# Replacements in a nanobody against a HEAT repeat domain-containing protein

The starting design is a 112-residue nanobody (VHH) that sits against helices and adjoining loops of its target, a HEAT repeat domain-containing protein, using all three CDRs and part of its framework. Every structure and outcome here is computed, and none has been tested by experiment.

Target sequence: MNCRNDVVERIHRIFLSAGVGSNKQLEAVRALGRAGGPKAAELLEQIYQQAFSNSALQMACVAALGEAARGFQVSAERDS

Starting nanobody: EVQLVESGGGLVQAGGSLRLSCVASGIDVSKSILAWYRQPPGNERDWVATIDSLGSAYADSVKGRFTVSRDNAKNTLYLQMNSLEPEDTATYYCWDQRNQIWGQGTLVTVSS

Structure prediction before any mutation:
Amino acid sequence: MNCRNDVVERIHRIFLSAGVGSNKQLEAVRALGRAGGPKAAELLEQIYQQAFSNSALQMACVAALGEAARGFQVSAERDS
Amino acid sequence: EVQLVESGGGLVQAGGSLRLSCVASGIDVSKSILAWYRQPPGNERDWVATIDSLGSAYADSVKGRFTVSRDNAKNTLYLQMNSLEPEDTATYYCWDQRNQIWGQGTLVTVSS
């Protein structure tokens, strides 16, 4: 299995278990961005769509999507 | 207008089961990040379970006994609670991440 995708799935479970408005919730989103790749980007887009408008969570999703997109180029080239 | 309405609480003996419902309006449950929390008497509200379109997670204290699910046709979130213990006594709330809205809560009392 893809090691990155296993880590991304683990981060997703951490996000789901984090308290509302918590730093853990925000750090999970940031970690998804750093992990990168298509799975992380999919999760981030879903979280962004469901984040409260102008919240710290929504802002973290925007930044994390930028990070995940950079990971696409690096990861996709190495995987192909 | 977004609303969440919990129901299904009541008095149950230890070892019993209940299914809670959270009927949503103004949101699409199939796309939402939704959670169950509970507030034991005299205590703070504790996280129980969360579900999104891609998965679910549970607090350690309820893992294996509680199951979160949804019925997209009825726009309803469920919490199936099995093997109930007196420590599960609490008011249970559903919560919507997008709008940061709580329901009114439904009381579950587990007697020994």
């Amino acid at each position: 299995m893809n090691c990155r995708n296993d880590v991304v799935e683990r981060i997703h479970r951490i996000f789901l278990s984090a308290g509302v408005g918590s730093n853990k919730q925000l750090e999970a989103v940031r970690a998804l961005g750093r992990a990168g790749g298509p799975k992380a980007a999919e999760l981030l887009e879903q979280i962004y769509q469901q984040a409260f408008s102008n919240s710290a969570l929504q802002m973290a999703c925007v930044a994390a999507l930028g990070e995940a997109a950079r990971g696409f180029q690096v990861s996709a080239e190495r995987d192909s | 207008e977004v609303q969440l309405v919990e129901s299904g609480g009541g008095l149950v003996q230890a070892g019993g089961s209940l299914r809670l419902s959270c009927v949503a309006s103004g949101i699409d449950v199939s796309k939402s990040i939704l959670a169950w929390y509970r507030q034991p008497p005299g205590n703070e509200r504790d996280w129980v379970a969360t579900i999104d379109s891609l998965g679910s997670a549970y607090a350690d204290s309820v893992k294996g006994r509680f199951t979160v699910s949804r019925d997209n046709a009825k726009n309803t979130l469920y919490l199936q609670m099995n093997s109930l213990e007196p420590e599960d006594t609490a008011t249970y709330y559903c919560w919507d991440q997008r709008n940061q809205i709580w329901g009114q809560g439904t009381l579950v009392t587990v007697s020994s």

Numbering runs sequentially along each chain, without an antibody scheme.

In CDR1, I33 rests against target F15, I47 and Q50, and the K31 backbone hydrogen-bonds to target Q50. In CDR2, T50, D52 and A57 gather around target L16, with T50 also bonding to its backbone. D52 hydrogen-bonds to target H12 and Q46, S53 bonds to the same Q46, and L54 lies against target E42, L43 and Q46.

Framework Y37 and CDR3 W95 meet target V20, while framework W47 covers target S17. Further along CDR3, Q97 reaches target Q25 and L57, R98 bonds to the target backbone from Q49 to A51, and Q100 leans on target F52. Each candidate is built from and compared with the parent, the best design so far.

## Candidate 1: K31I and S56T

With K31I in CDR1 and S56T in CDR2, the design ranks better. Position 31 gives up its backbone hydrogen bond to target Q50 and now only grazes it. S56 had just brushed target L16, whereas T56 bonds through its backbone to target R13. Branched threonine may favor a loop shape that allows this bond, though the pair's effects are not separated. Both replacements are carried forward.

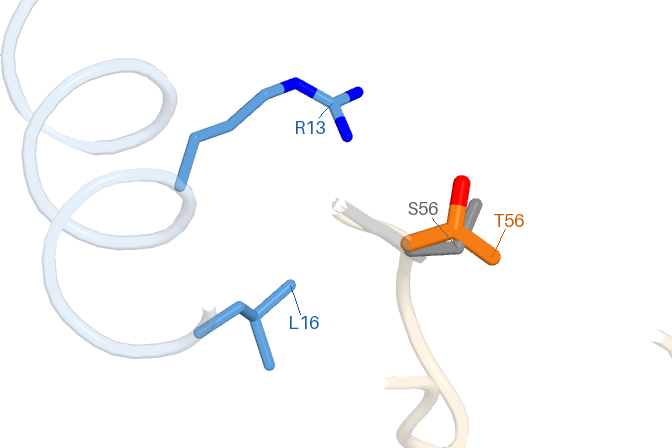
S56T beside target R13 and L16, with the old side chain gray, the new one orange and target residues blue. The close-ups each come from a single predicted structure, whose polar contacts are dashed; the description keeps to bonds found in a majority of the models.

## Candidate 2: S32K and I33Y

The CDR1 replacements S32K and I33Y are predicted to destabilize the complex greatly. In the parent, S32 skims target Q50 and I33 fits against target F15, I47 and Q50. The candidate has no reliable placement, so its contacts are unknown. Tyrosine may be too long and polar for that largely hydrophobic patch, but the lysine could also contribute.

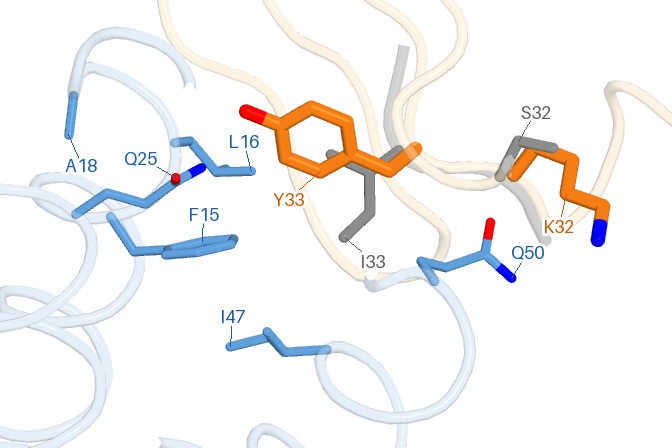
I33Y and S32K, with target residues including F15, I47 and Q50.

## Candidate 3: T50I

T50I, alone in CDR2, ranks far worse. T50 both touches target L16 and hydrogen-bonds to its backbone. Isoleucine keeps the branched shape but has no hydroxyl, and the nanobody's position becomes uncertain. Loss of that bond, perhaps together with added bulk, is a likely cause.

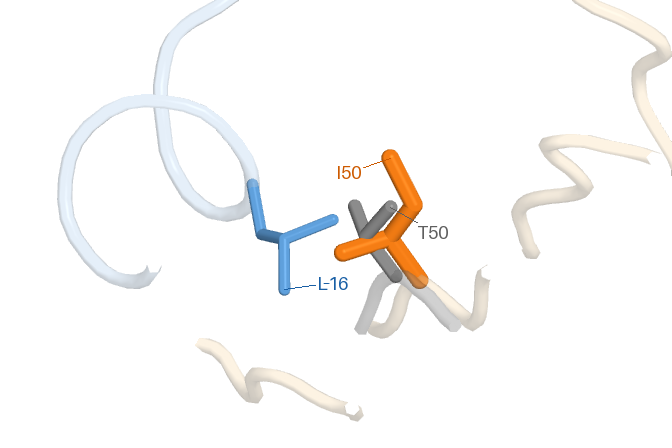
T50I next to target L16.

## Candidate 4: I33T and Q97W

The predicted effect of I33T in CDR1 with Q97W in CDR3 is strongly negative. T33 loses target F15 and I47 and scarcely reaches Q50. W97 spreads over target F15, V20, Q50 and L57 but drops glutamine's hydrogen bond to target Q25. Elsewhere, I31 gains a backbone bond to target Q50 and L54 meets target Q46, while Y37 loses its bond to the target V20 backbone. The new contacts apparently cannot make up for those lost.

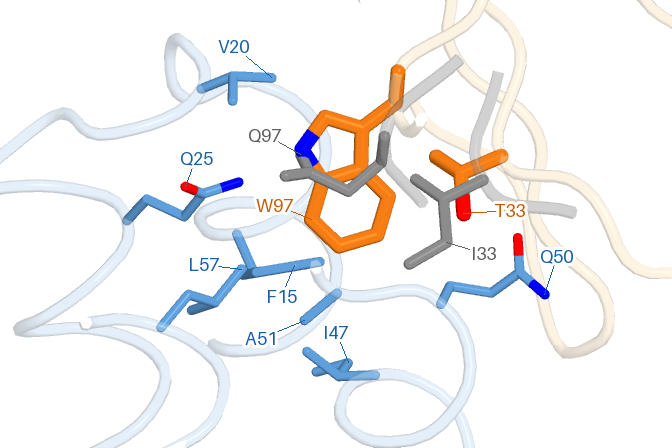
Q97W and I33T among target F15, V20, Q25, I47, Q50 and L57.

## Candidate 5: S32T and R98N

Pairing S32T in CDR1 with R98N in CDR3 gives a design predicted to bind much more weakly. S32 has little contact with target Q50, but R98 lies along it, pairs backbones with it and bonds to the target A51 backbone. No dependable arrangement emerges for the candidate. Asparagine may lack the reach of arginine, or threonine may disturb CDR1.

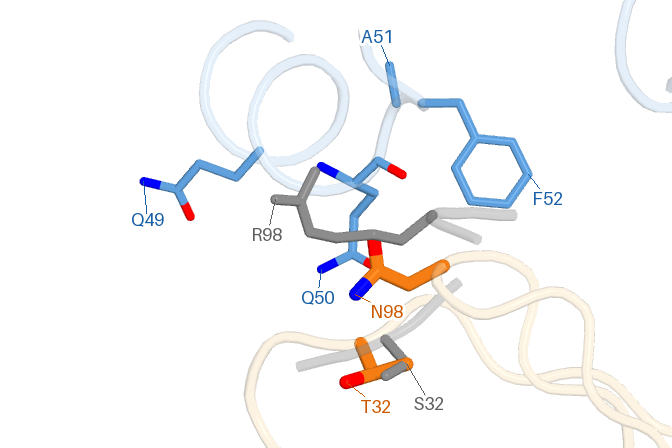
R98N and S32T near target Q49, Q50, A51 and F52.

## Candidate 6: S30R and I31K

S30R and I31K, both in CDR1, leave the ranking about the same. Position 30 has no lasting target contact as either serine or arginine. K31 restores the backbone hydrogen bond to target Q50 without evident benefit. This hints that S56T mattered more in candidate 1, although S30R clouds the comparison. Neither replacement is kept.

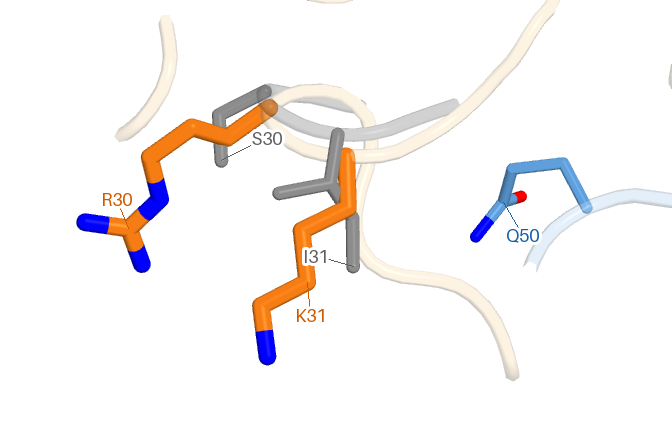
I31K and S30R with target Q50.

## Candidate 7: I33K and T56S

I33K in CDR1 and the CDR2 reversion T56S together rank far worse. The parent's I33 covers target F15, I47 and Q50, and its T56 backbone bonds to target R13. The candidate cannot be placed with confidence. Since the starting design docks with S56, the likelier problem is lysine's charge against a hydrophobic patch.

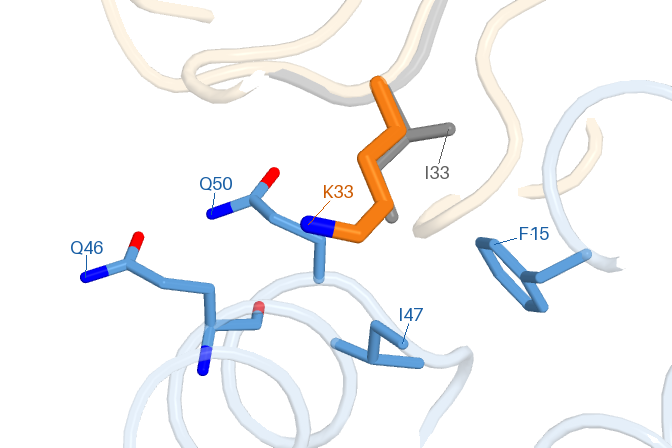
I33K laid onto the parent's pose, with target F15, Q46, I47 and Q50.

## Candidate 8: D52E

The single CDR2 replacement D52E is predicted to destabilize the complex severely. D52 hydrogen-bonds to target H12 while resting on target L16, and with E52 the binding geometry is unresolved. Glutamate carries the same charge on a chain one methylene longer, so the exact position of the carboxylate probably matters.

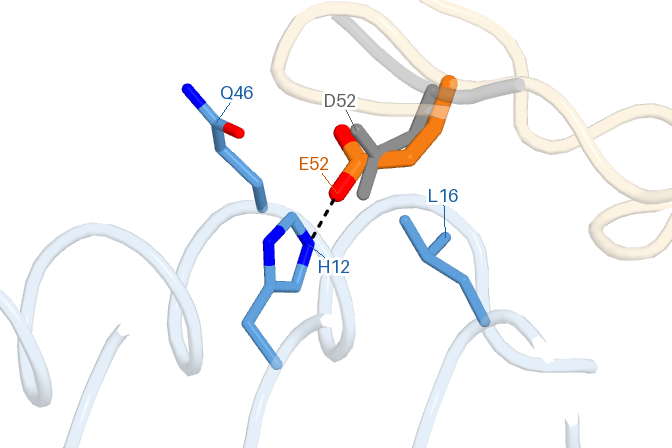
D52E with target H12, L16 and Q46.

## Candidate 9: G55Q and Q100V

G55Q in CDR2 and Q100V in CDR3 have a negative predicted effect. G55 lightly touches target H12 and L16, whereas Q55 presses on both and hydrogen-bonds to target E9, H12 and R13. L54 also gains contact with target H12, and V100 stays on target F52 as Q100 did. These richer contacts do not explain the decline, and the parent stays.

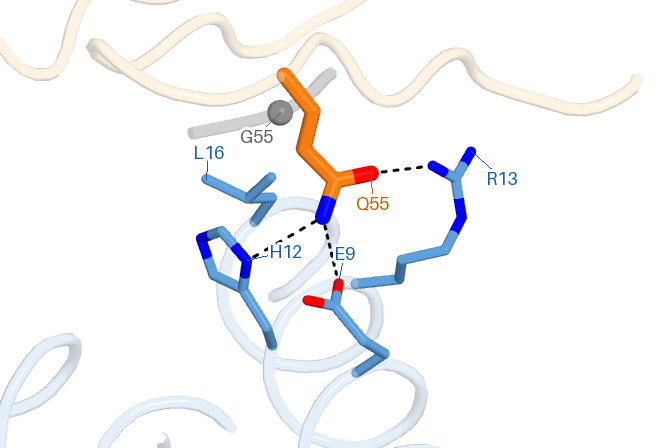
G55Q beside target E9, H12, R13 and L16.

## Candidate 10: W95M

With W95M in CDR3, the nanobody is predicted to bind more weakly. Methionine still meets target V20, but Y37 loses both its packing and its hydrogen bond there, and I33 slips off target I47. The broad, rigid tryptophan ring seems to support the surrounding interface in a way that a flexible chain does not.

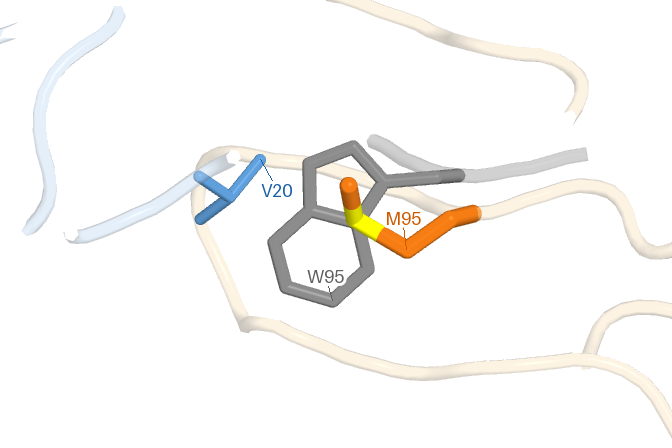
W95M against target V20.

## Candidate 11: S32Y and T50S

The combination of S32Y in CDR1 and T50S in CDR2 ranks far worse. It yields no trustworthy structure of the complex. Serine retains a hydroxyl that could bond to the target L16 backbone, but lacks the methyl that may help T50 sit against that residue. Tyrosine adds considerable bulk where S32 only skims target Q50. Either could be responsible.

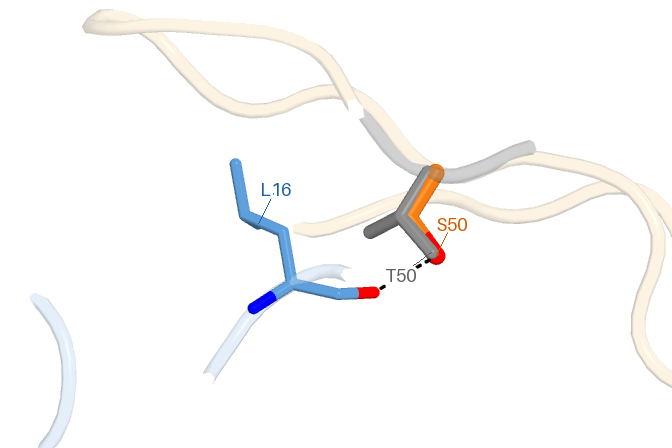
T50S next to target L16.

## Candidate 12: R98K

The predicted effect of R98K in CDR3 is roughly neutral. Lysine preserves the packing and backbone pairing with target Q50, and bonds to the backbone of target Q49 in place of A51. Either long, positive side chain appears to suit this stretch of backbone. The parent keeps R98.

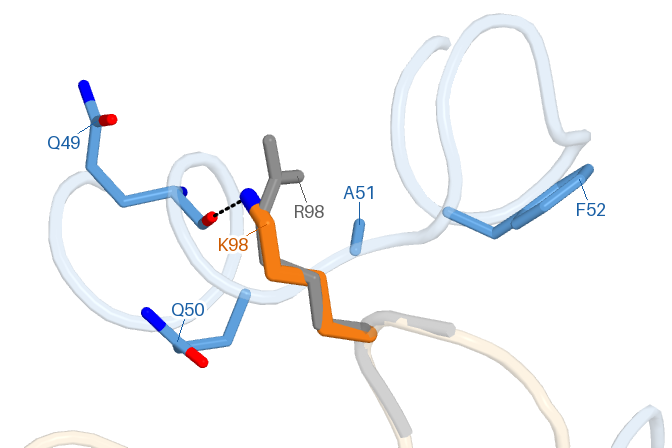
R98K alongside target Q49, Q50, A51 and F52.

## Candidate 13: L54F

L54F in CDR2 is predicted to stabilize the complex. In this parent, L54 rests only on target L43, while F54 spans target E42, L43 and Q46. I33 and D52 also gain contact with target Q46, including a hydrogen bond from D52. The flat ring plausibly covers the helix surface more fully and settles its neighbors around that glutamine. This candidate becomes the parent.

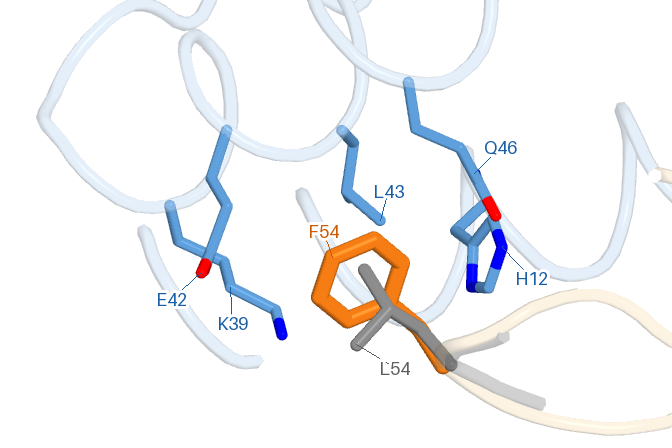
L54F with target H12, K39, E42, L43 and Q46.

## Candidate 14: G55A and R98K

With G55A in CDR2 and R98K in CDR3, the design is predicted to bind more tightly. The contacts hardly explain why. A55 grazes target H12 and L16 as glycine did, adding a faint touch on target R13, and K98 repeats arginine's interactions with target Q49 and Q50. R98K alone was neutral on an earlier parent, which points tentatively to alanine stiffening CDR2. Both replacements pass into the new parent.

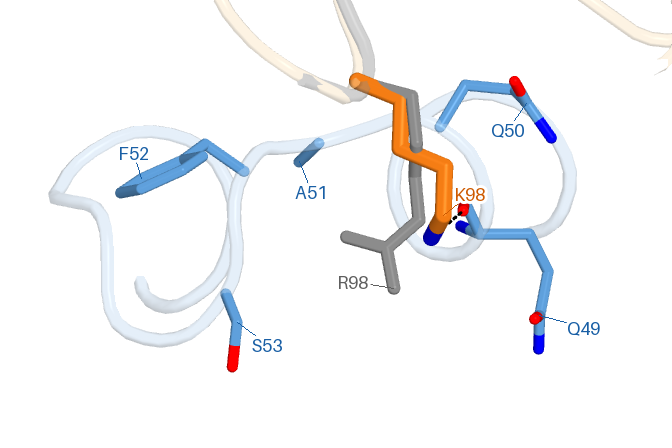
R98K with the target's Q49, Q50, A51, F52 and S53.

## Candidate 15: S53N and F54L

S53N and the reversion F54L, neighbors in CDR2, rank worse. S53 bonds to target Q46 through both backbone and side chain, but N53 hardly reaches it. L54 contacts target H12 and Q46, leaving E42 and L43, and both I33 and D52 lose their hold on target Q46. This largely mirrors candidate 13, so removing the ring probably contributes, while asparagine's share is unclear.

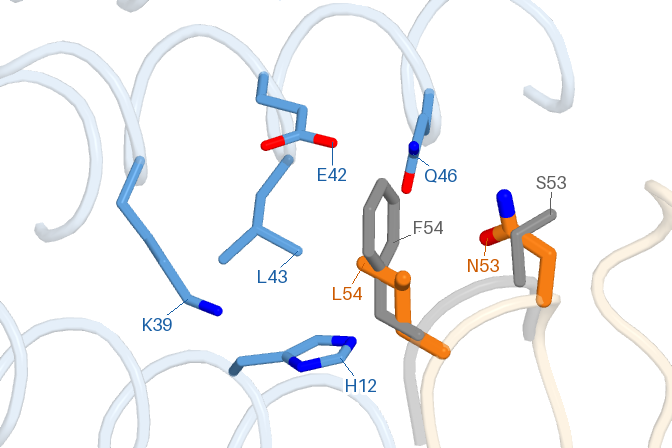
F54L and S53N near target H12, K39, E42, L43 and Q46.

## Candidate 16: I33K and A57W

I33K in CDR1 with A57W in CDR2 has a strongly negative predicted effect. The parent's I33 contacts target F15, Q46, I47 and Q50, and A57 sits on target L16. As in candidate 7, a design carrying K33 finds no convincing fit. Burying the charge is again a plausible cost, and tryptophan may overfill alanine's space.

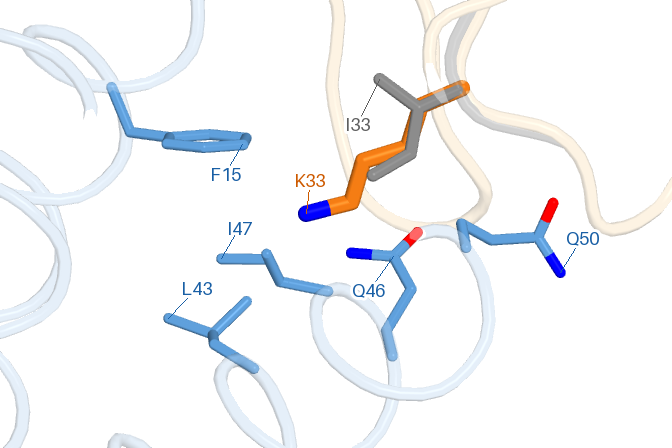
I33K overlaid on the parent's pose, with target F15, L43, Q46, I47 and Q50.

## Candidate 17: S53E and A57Y

The CDR2 pair S53E and A57Y is predicted to destabilize the complex sharply. Both enlarge small residues in direct contact, S53 with target Q46 and A57 with target L16. The resulting structure is too uncertain to assign contacts. Crowding is a reasonable guess, and glutamate also adds negative charge beside the binder's own D52.

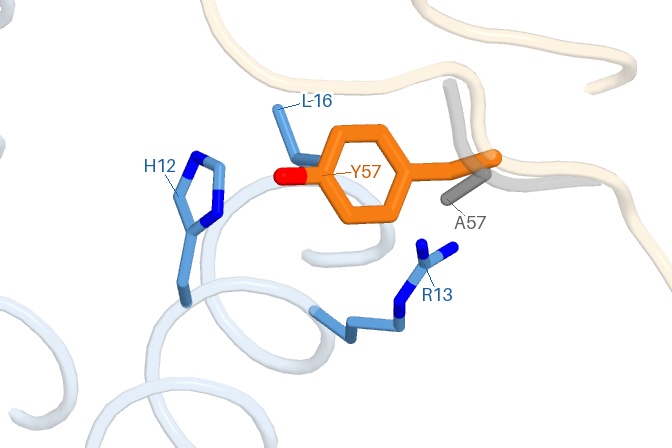
A57Y placed on the parent's pose, with target H12, R13 and L16.

## Candidate 18: D52M and A55L

Carrying D52M and A55L in CDR2, the nanobody is predicted to bind far more weakly. Its orientation on the target is undetermined. Methionine cannot reproduce the carboxylate's hydrogen bonds to target H12 and Q46, which may account for the drop. Leucine could also intrude where A55 just meets target H12, R13 and L16.

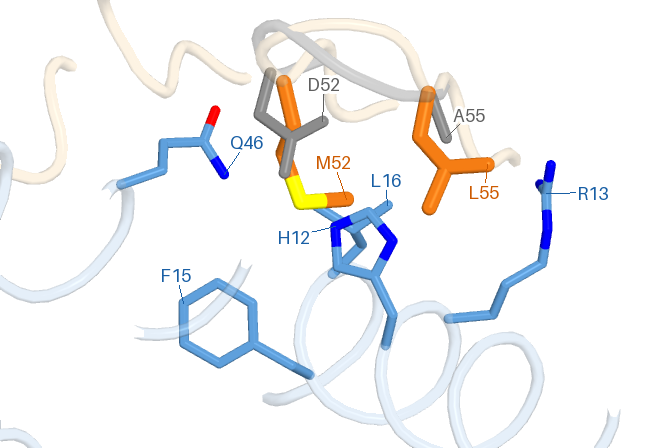
D52M and A55L laid onto the parent's pose, with target H12, R13, F15, L16 and Q46.

## Candidate 19: D52Y and W95F

D52Y in CDR2 and W95F in CDR3 rank far worse. A large ring replaces the short acid linking target H12 and Q46, and a smaller ring replaces the tryptophan on target V20. No credible docking results. Both positions were sensitive when changed alone, so both may contribute here.

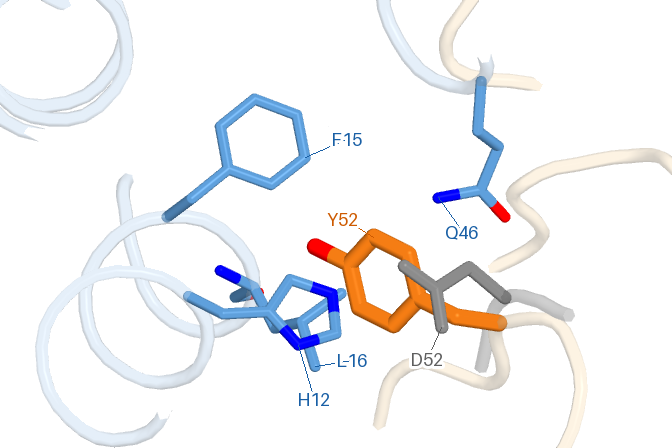
D52Y overlaid on the parent's pose, with target H12, F15, L16 and Q46.

## The design with K31I, L54F, G55A, S56T and R98K

Candidate 14 is the best design overall. It ranks far better than the start, and its interface is predicted with confidence.

Final nanobody: EVQLVESGGGLVQAGGSLRLSCVASGIDVSISILAWYRQPPGNERDWVATIDSFATAYADSVKGRFTVSRDNAKNTLYLQMNSLEPEDTATYYCWDQKNQIWGQGTLVTVSS

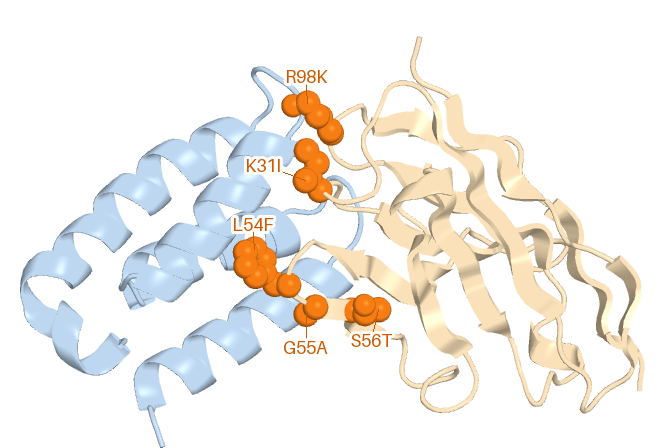
The whole final complex, with the target pale blue, the binder pale orange and side chains that differ from the start as orange spheres.

## What this target wants from a binder

The predictions favor a closely fitted CDR2. T50 offers a hydroxyl to the target L16 backbone, D52 links target H12 and Q46 with a short acid, and S53 also bonds to that glutamine. An aromatic ring at 54, across target E42, L43 and Q46, is the only gain traced to a single replacement. A55 and T56 each arrived in a favorable pair, and small A57 fits against target L16.

Around this loop, the favored design keeps hydrophobic I33 on target F15 and I47, aromatic Y37 and W95 at target V20, and polar Q97 at target Q25. Position 98 accepts arginine or lysine along target Q50, and positions 30 and 31 appear tolerant.

The predictions argue most directly against lengthening D52, exchanging T50 for a nonpolar residue and replacing W95 with a flexible chain. Evidence from paired replacements also discourages polar or charged residues at 33, bulky rings at 57 and larger side chains at 32 and 53. Extra contacts alone do not ensure a better ranking: the predictions favor added packing that leaves the existing hydrogen bonds and hydrophobic fit intact.